# Side-chain requirements of a minibinder against UPF0738 protein F4V44_06125

The target is the UPF0738 protein F4V44_06125 from Bacillaceae, and the sequence used may represent one domain of it. The binding site spans several strands bearing leucine and tyrosine side chains, bordered by an acidic loop and by largely polar helical segments. The binder is a helical miniprotein of 89 residues.

Target sequence: MTKRLTVTDVIIIPDKEVQFKLDSQDSLNDLKPSGQMLVDSEGLSFIYLLENEEAYTYISVPDTVWSSLKEVISNSLAVVVINGGERLLLPQFQEELEYLIDNIKGNSNYGEKMMNKVEAVFG

Starting binder sequence: MSEETKKLLKDLEALAEMIEIGLKNKKDKEEAEKKLEKLYKEFEKDKEKLKSIKDPKEAEKFAKEVMKEQIEYELPEEDAKKLYKQFLK

Folding the sequences together gives this model.
């Protein structure tokens, strides 16, 4: 069964990185980032995939924090998860985010809510 | 159940969840709901069959064929490419 962890807060460290904080104290130990993201239009979120040998884990990036993601794109900042003293880099985050945004912009096939929110935040 | 079969079941279940997300992204909710119903019906049968296969090579071949079929026939090309890379390499 796939576990879902939700980004609850974002900290921007200028010229260095964007830090995601999660809604869980669960360890990120053993989780490897896949470098892939999915769209969850019903949840108004982007999902970054992690896995270990036994399970997959989703990191959900809800629309409530999307304005902070503009900094990732504008300044090519690395994205890391900081959770319980653990630090996990999310490779390919900018590239995957830009790909998903490009697919959604102007595309009502993703649903009006998702399309409109992406266009409002990411232009 | 062998460790190989457990890993294949993990991938099959994750694929079903990711296909569900992709289908729910689509504007045509009636078509998406219809495909989703078919997806879970078929995945339930496929999971039971996978558990019954004792030869690890046969189990892997079966699981990969199931995953390939679902990816290619249930999703648009853009979504399919991502899942193909994740599960079928």
């Amino acid at each position: 069964m796939t576990k879902r962890l939700t980004v609850t807060d974002v900290i921007i460290i200028p010229d260095k990185e964007v830090q995601f904080k999660l809604d869980s104290q669960d360890s990120l130990n053993d989780l490897k980032p896949s470098g892939q993201m999915l769209v969850d239009s019903e949840g108004l979120s982007f999902i970054y995939l992690l896995e270990n040998e036994e399970a997959y884990t989703y990191i959900s990036v809800p629309d409530t924090v999307w304005s902070s993601l503009k900094e990732v794109i504008s300044n090519s900042l690395a994205v890391v998860v900081i959770n319980g003293g653990e630090r996990l880099l999310l490779p390919q985050f900018q590239e995957e985010l830009e790909y998903l945004i490009d697919n959604i912009k102007g595309n009502s096939n993703y649903g009006e809510k998702m399309m409109n929110k992406v266009e409002a935040v990411f232009g | 159940m062998s460790e190989e079969t457990k890993k294949l079941l993990k991938d099959l279940e994750a694929l079903a969840e990711m296909i569900e997300i992709g289908l729910k992204n689509k504007k045509d909710k009636e078509e998406a709901e219809k495909k989703l119903e078919k997806l879970y019906k078929e995945f339930e049968k496929d999971k039971e069959k996978l558990k019954s296969i004792k030869d690890p090579k046969e189990a892997e071949k079966f699981a990969k064929e199931v995953m390939k079929e679902q990816i290619e026939y249930e999703l648009p090309e853009e979504d399919a490419k991502k899942l193909y890379k994740q599960f079928l390499k």

All structures here are predicted, and every verdict on binding is computed from their interfaces, not measured.

In the starting model, helix 1 of the binder lies across the site. Its K10 pairs with target E51, its M18 rests against target L38, L49 and Y58, and its N25 hydrogen-bonds to target S41. From helix 4, binder K82, Q86 and F87 reach target E96, Q36 and Y56, respectively. Each round edits the best design so far, called the incumbent, and is judged against it.

Round 1. N25Y is predicted to be harmful. Near the end of helix 1, the asparagine hydrogen-bonds to the backbone and side chain of target S41 and lies against target Y110. The tyrosine variant cannot be placed reliably, so its contacts are unknown, but a large ring plausibly suits this polar niche less well than a compact amide. The starting design is retained.

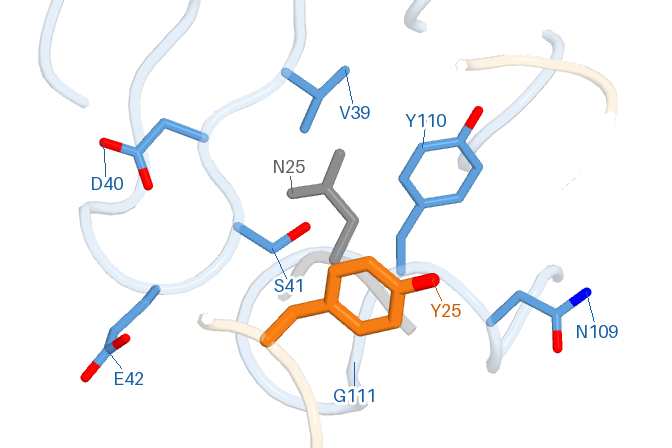
N25Y among target V39 to E42 and N109 to G111, with the old side chain in gray, the new one in orange and target residues in blue. These views use one predicted model apiece and draw its polar contacts as dashes; the text goes by what most predictions agree on, which may be fewer bonds.

Round 2. G22I comes out far ahead in the prediction. The glycine in helix 1 has no consistent partner, and the isoleucine only grazes target L38. Elsewhere, binder M18 gains contact with target Y56, binder K29 forms a salt bridge with target E42, and binder E78 meets target Y99. The direct contact seems too slight for so large a gain, which suggests that replacing a flexible glycine steadies the helix or its seating. G22I is carried forward.

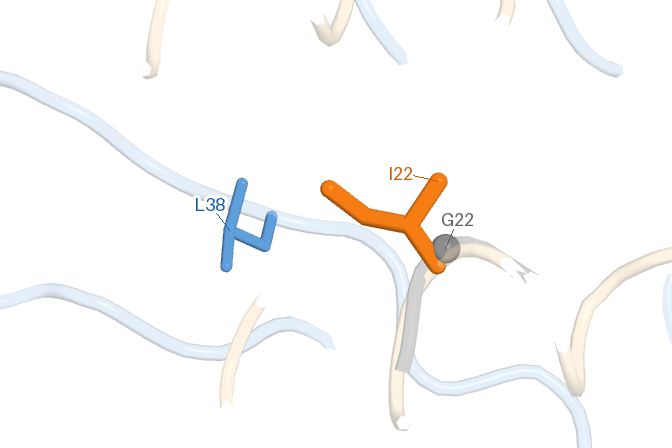
G22I beside target L38.

Round 3. K7R + K85S + Q86L is predicted to be helpful. In helix 1, K7 has no lasting contact, whereas R7 forms a salt bridge with target E51 and hydrogen-bonds to the backbone of target N52 and E53. In helix 4, S85 turns a glancing contact with target Q36 into a hydrogen bond. L86 gives up the glutamine's bonds to target Q36 and E51 to settle against target L49 and Y56, a fitting place for a nonpolar side chain, and its backbone bonds to that tyrosine. Some contacts lapse, including the bond from binder D11 to target Y56. No edit can be credited alone, and all three enter the incumbent.

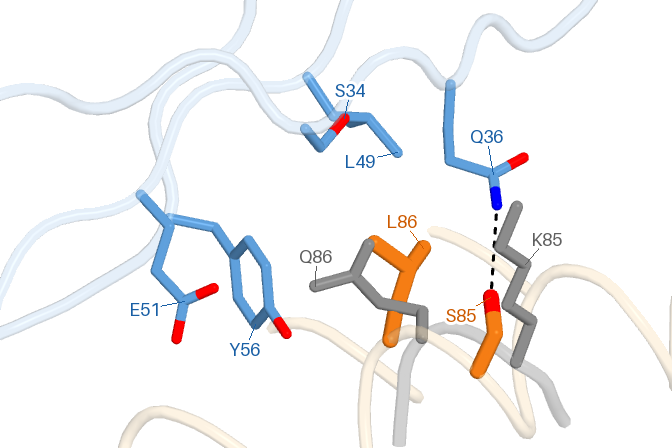
Q86L and K85S with target S34, Q36, L49, E51 and Y56.

Round 4. K24L + N25L + K29Y is expected to give a much weaker binder. In the incumbent, binder K24 and K29 both engage target E42, while N25 now bonds to the backbone of target V39 as well as to S41. The variant has no trustworthy placement. Leucine side chains cannot hydrogen-bond, and both positive charges are gone, so lost polar complementarity is a likely cause. The edits are dropped.

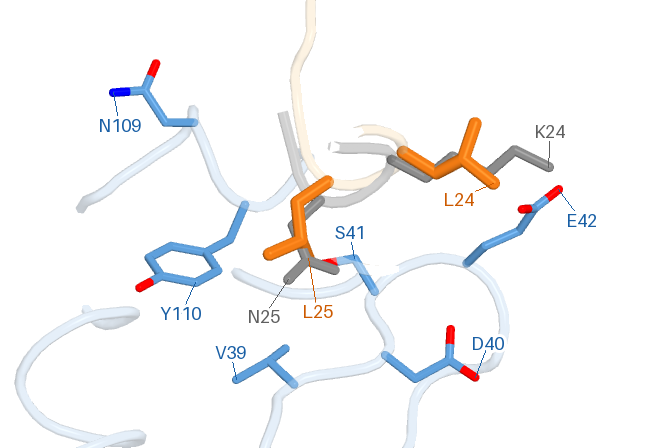
N25L and K24L near target V39 to E42, N109 and Y110.

Round 5. K24H + N25W + F87W falls far behind in the prediction. Binder H24 gains a hydrogen bond to target E42, and W87 gains one to target Y56. W25, however, lies against target S41, E42, N109 and Y110 without the asparagine's hydrogen bonds, and binder R7 loses its polar links to the acidic loop as K10 moves in. Aromatic bulk appears a poor substitute for the amide, although the edits are not separated. The incumbent stands.

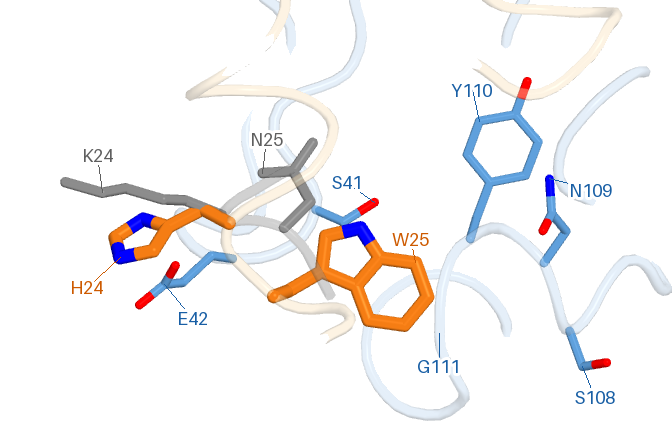
N25W and K24H with target S41, E42 and S108 to G111, the old binder superposed on the new pose.

Round 6. M18F is predicted to be very harmful. Phenylalanine at this central position of helix 1 meets the same target residues as methionine: L38, L49, Y56 and Y58. Further along the helix, binder R7 loses its bonds to target E51 and N52. The local contacts do not explain the result, but a rigid ring may shift the helix where a flexible chain adapts. Methionine stays.

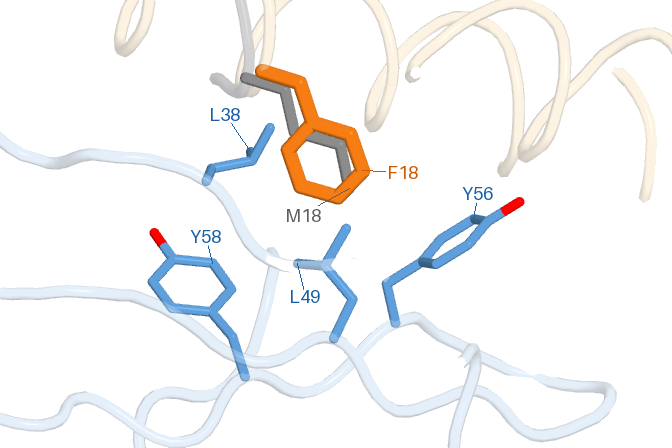
M18F against target L38, L49, Y56 and Y58.

Round 7. With N25D, the design is expected to be a far weaker binder. Aspartate keeps the hydrogen bonds to target S41 but loses the backbone bond to target V39 and the contact with target Y110. Since its shape is nearly that of asparagine, chemistry is the probable cause. A carboxylate cannot donate a hydrogen bond, and it brings negative charge close to target D40 and E42. The incumbent keeps N25.

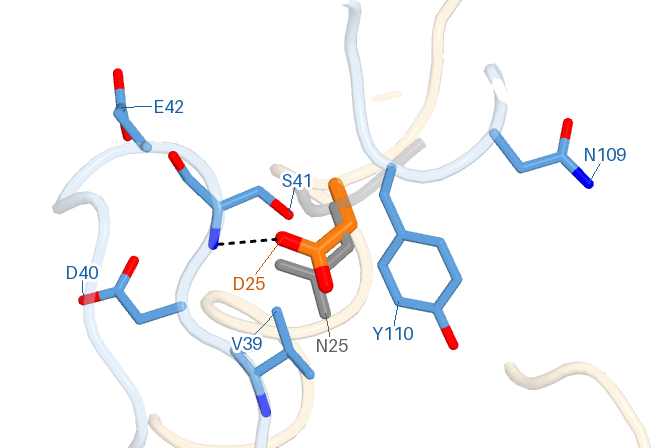
N25D with target V39 to E42, N109 and Y110.

Round 8. I21Q + K24Y + K26R comes out behind in the prediction. In helix 1, Q21 hydrogen-bonds to target D40 and reaches target I47, but gives up the isoleucine's contact with target Y58. Y24 only skims target S41 and E42, and loop position 26 remains marginal to target N109. Binder R7 also loses its backbone bonds to the acidic loop. Reduced nonpolar contact may contribute, though the cause is not isolated. None of the edits is kept.

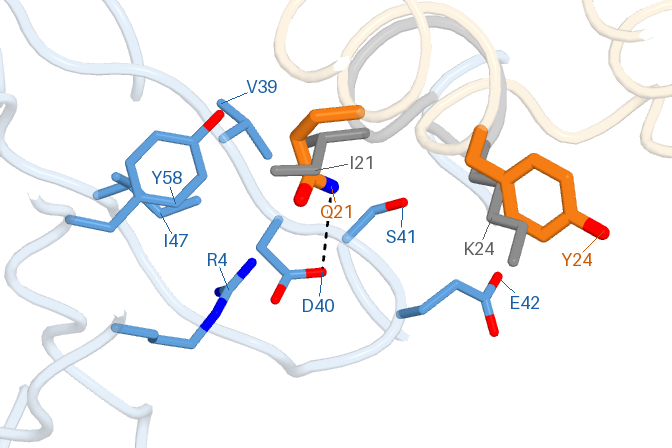
I21Q and K24Y with target R4, V39 to E42, I47 and Y58.

Round 9. E17N + K24N + K29R is predicted to be strongly harmful. Binder E17, in helix 1, lies against target M1 and bonds to the backbone and side chain of target T2, whereas the shorter asparagine bonds to target Y58 instead. N24 still meets target E42, but R29 does not keep the salt bridge to it, and binder R7 loses its polar links. Release of the target's N-terminus is one plausible contributor. The incumbent is unchanged.

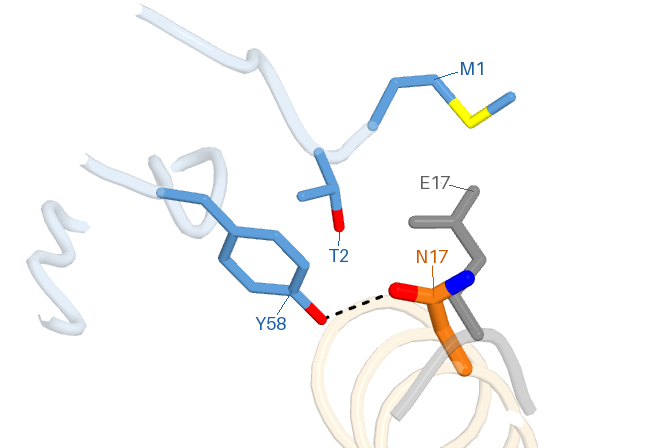
E17N beside target M1, T2 and Y58.

Round 10. The prediction puts D11I + N25W + S85H far behind. Binder I11 loses the aspartate's faint contact with target Y56, and H85 merely brushes target Q36, to which serine is hydrogen-bonded. W25 makes only light contacts around target S41 and Y110, without the asparagine's bonds. Binder R7 and E17 lose bonds too. The result agrees with a need for the amide at position 25, without isolating it, and the variant is set aside.

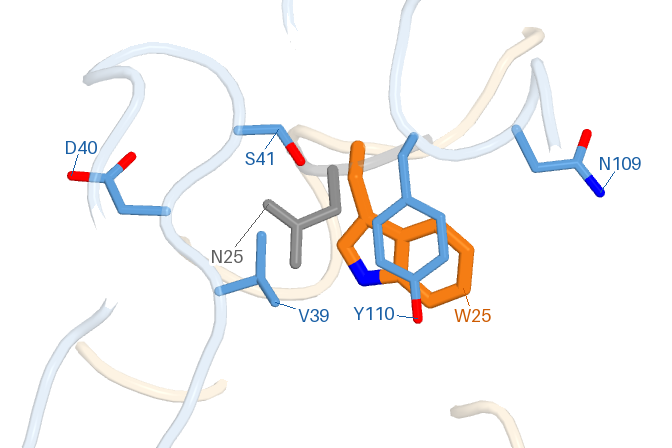
N25W near target V39, D40, S41, N109 and Y110.

Round 11. E17P is expected to yield a weaker binder. Proline only grazes target T2 and Y58, so the glutamate's hold on the target's N-terminus is gone, and binder K10 replaces R7 as the partner of target E51. Proline also lacks the backbone hydrogen that a helix uses for its internal bonding. Either lost contacts or a distorted helix 1 could account for the decline. E17 is retained.

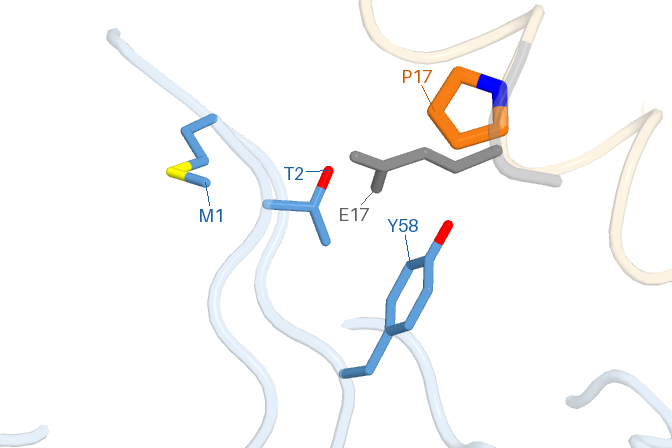
E17P with target M1, T2 and Y58.

Round 12. R7F + D11W + F87V is predicted to be severely harmful. No dependable pose emerges, so any explanation rests on the old contacts. Phenylalanine cannot reproduce the arginine's bonds to target E51, N52 and E53. Around target Y56, tryptophan adds bulk at binder position 11 while valine removes an aromatic partner at position 87. Any of these could matter, and all are discarded.

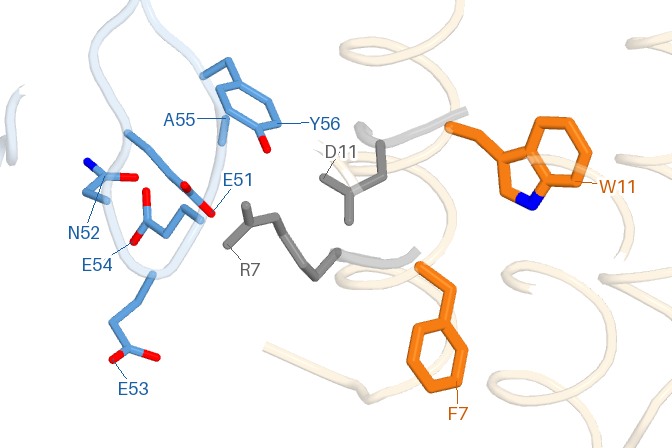
R7F and D11W with target E51 to Y56, the variant superposed on the earlier design's pose.

Round 13. A much weaker binder is expected from R7K + K82R + L86Q. Binder K7 makes no persistent contact, and Q86 only skirts target L49 and Y56, where leucine sits closely. R82 preserves the lysine's salt bridge to target E96 and its bond to the backbone of target M37. Binder K10 picks up target E51, evidently without compensating. Because position 82 keeps its main partners, the two reversions are the likelier cause. The incumbent holds.

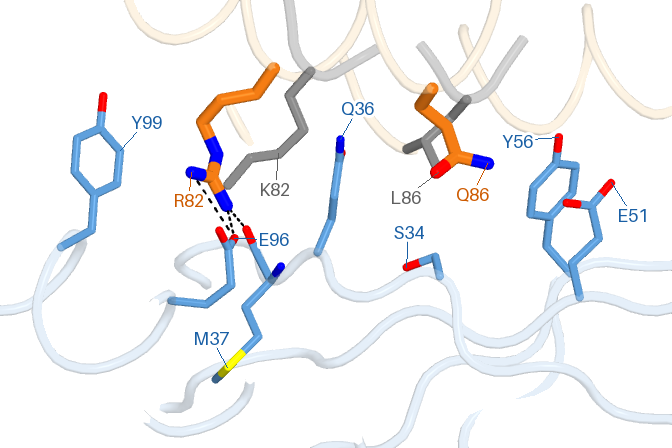
K82R and L86Q with target S34, Q36, M37, E51, Y56, E96 and Y99.

Round 14. A14L comes out far behind in the prediction. The alanine in helix 1 lightly contacts target T2, Y56 and Y58, and the leucine variant cannot be positioned with confidence. The small methyl group probably marks a place where the helix passes too close to the target to admit anything much larger. Light contact need not mean spare room, and A14 stays.

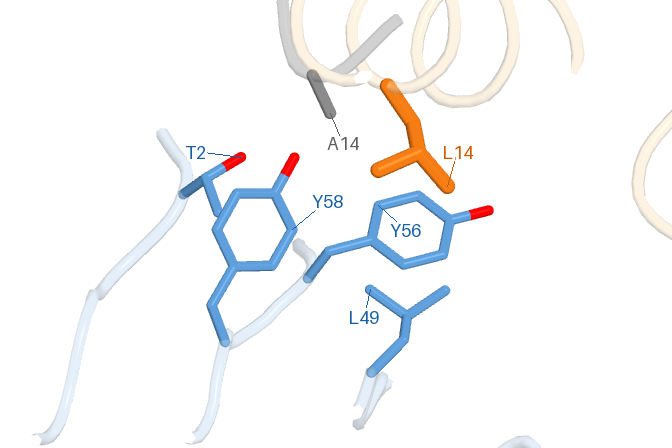
A14L among target T2, L49, Y56 and Y58.

Round 15. K29H is predicted to be harmless, leaving the design about level with the incumbent. The lysine in helix 2 forms a salt bridge with target E42, whereas histidine finds no regular partner. That bridge therefore seems dispensable, as ion pairs exposed to water often are. With no gain from the edit, K29 remains.

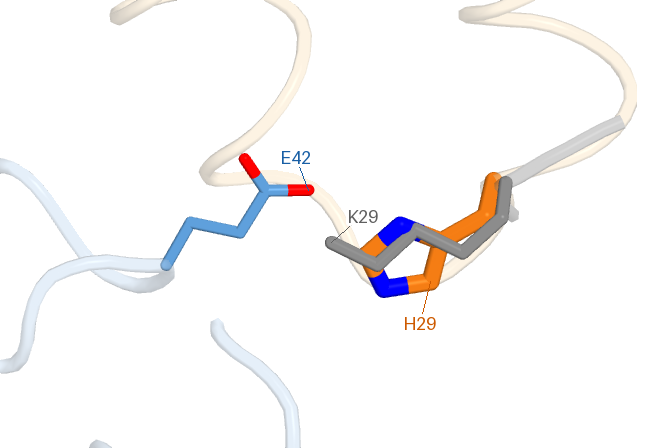
K29H beside target E42.

Round 16. K10Y + K27N + F87K is expected to make a far weaker binder. Binder Y10, in place of a loosely engaged lysine, bonds to the backbone of target Y56. Loop residue N27 keeps the backbone pairing with target N109 and adds a further bond. K87 still lies against target Y56, but puts a charge where a ring was, and binder R7 loses its bonds to the acidic loop. These last changes may outweigh the new hydrogen bonds. The edits are not adopted.

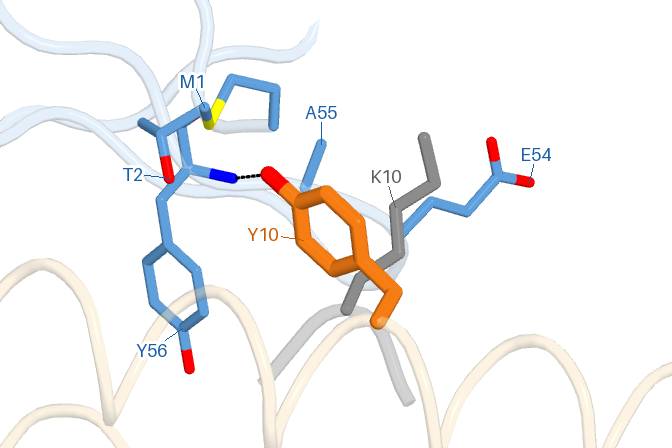
K10Y with target M1, T2, E54, A55 and Y56.

Round 17. R7K + E42D + L86R is predicted to be highly harmful. The binder's own position 42, in helix 2, has no stable target contact with either side chain. K7 again fails to take over the arginine's bonds. R86 bonds to target Q36 and pairs with target E51, but loses contact with target L49 and its backbone bond to target Y56. Positions 7 and 86 are the probable causes, though they again change together. The incumbent is kept.

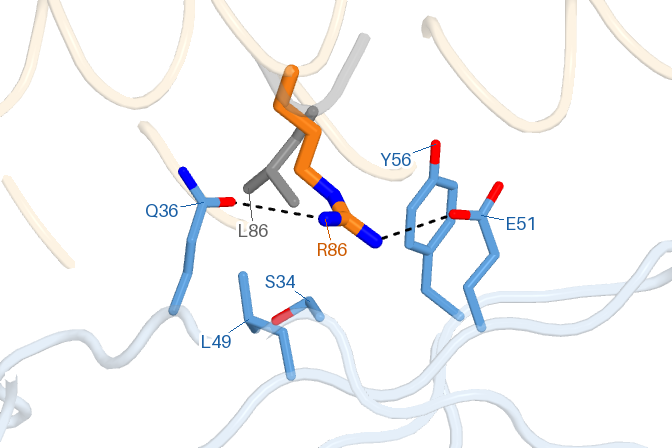
L86R with target S34, Q36, L49, E51 and Y56.

The best design overall is the incumbent from round 3, which carries K7R + G22I + K85S + Q86L. Its interface is modelled with confidence, and it is expected to be a much stronger binder than the starting design.

Final binder sequence: MSEETKRLLKDLEALAEMIEIILKNKKDKEEAEKKLEKLYKEFEKDKEKLKSIKDPKEAEKFAKEVMKEQIEYELPEEDAKKLYSLFLK

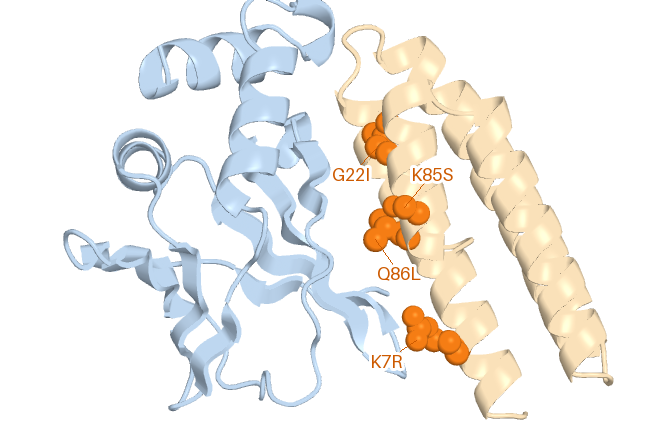
The whole final complex, with the target in pale blue, the binder in pale orange and side chains that differ from the start as orange spheres.

For this target, the predictions favor a closely fitted nonpolar centre with specific polar contacts around it. Over the target's leucines and tyrosines, they prefer a small A14 and a flexible M18 in the binder, with less direct support for I21, L86 and F87. Isoleucine is strongly preferred to glycine at position 22. Among the binder's polar residues, the clearest preference is for a neutral amide at position 25, bonding to target V39 and S41. Glutamate at 17 suits the target's N-terminus, and arginine at 7 suits its acidic loop, although the latter is tested only in combination. Binder K27, K82 and S85 complete the rim, while the salt bridge from K29 appears optional. The predictions argue against added bulk at 14, a rigid ring at 18, proline at 17, an acidic or aromatic residue at 25, and combinations that remove both the arginine at 7 and the leucine at 86.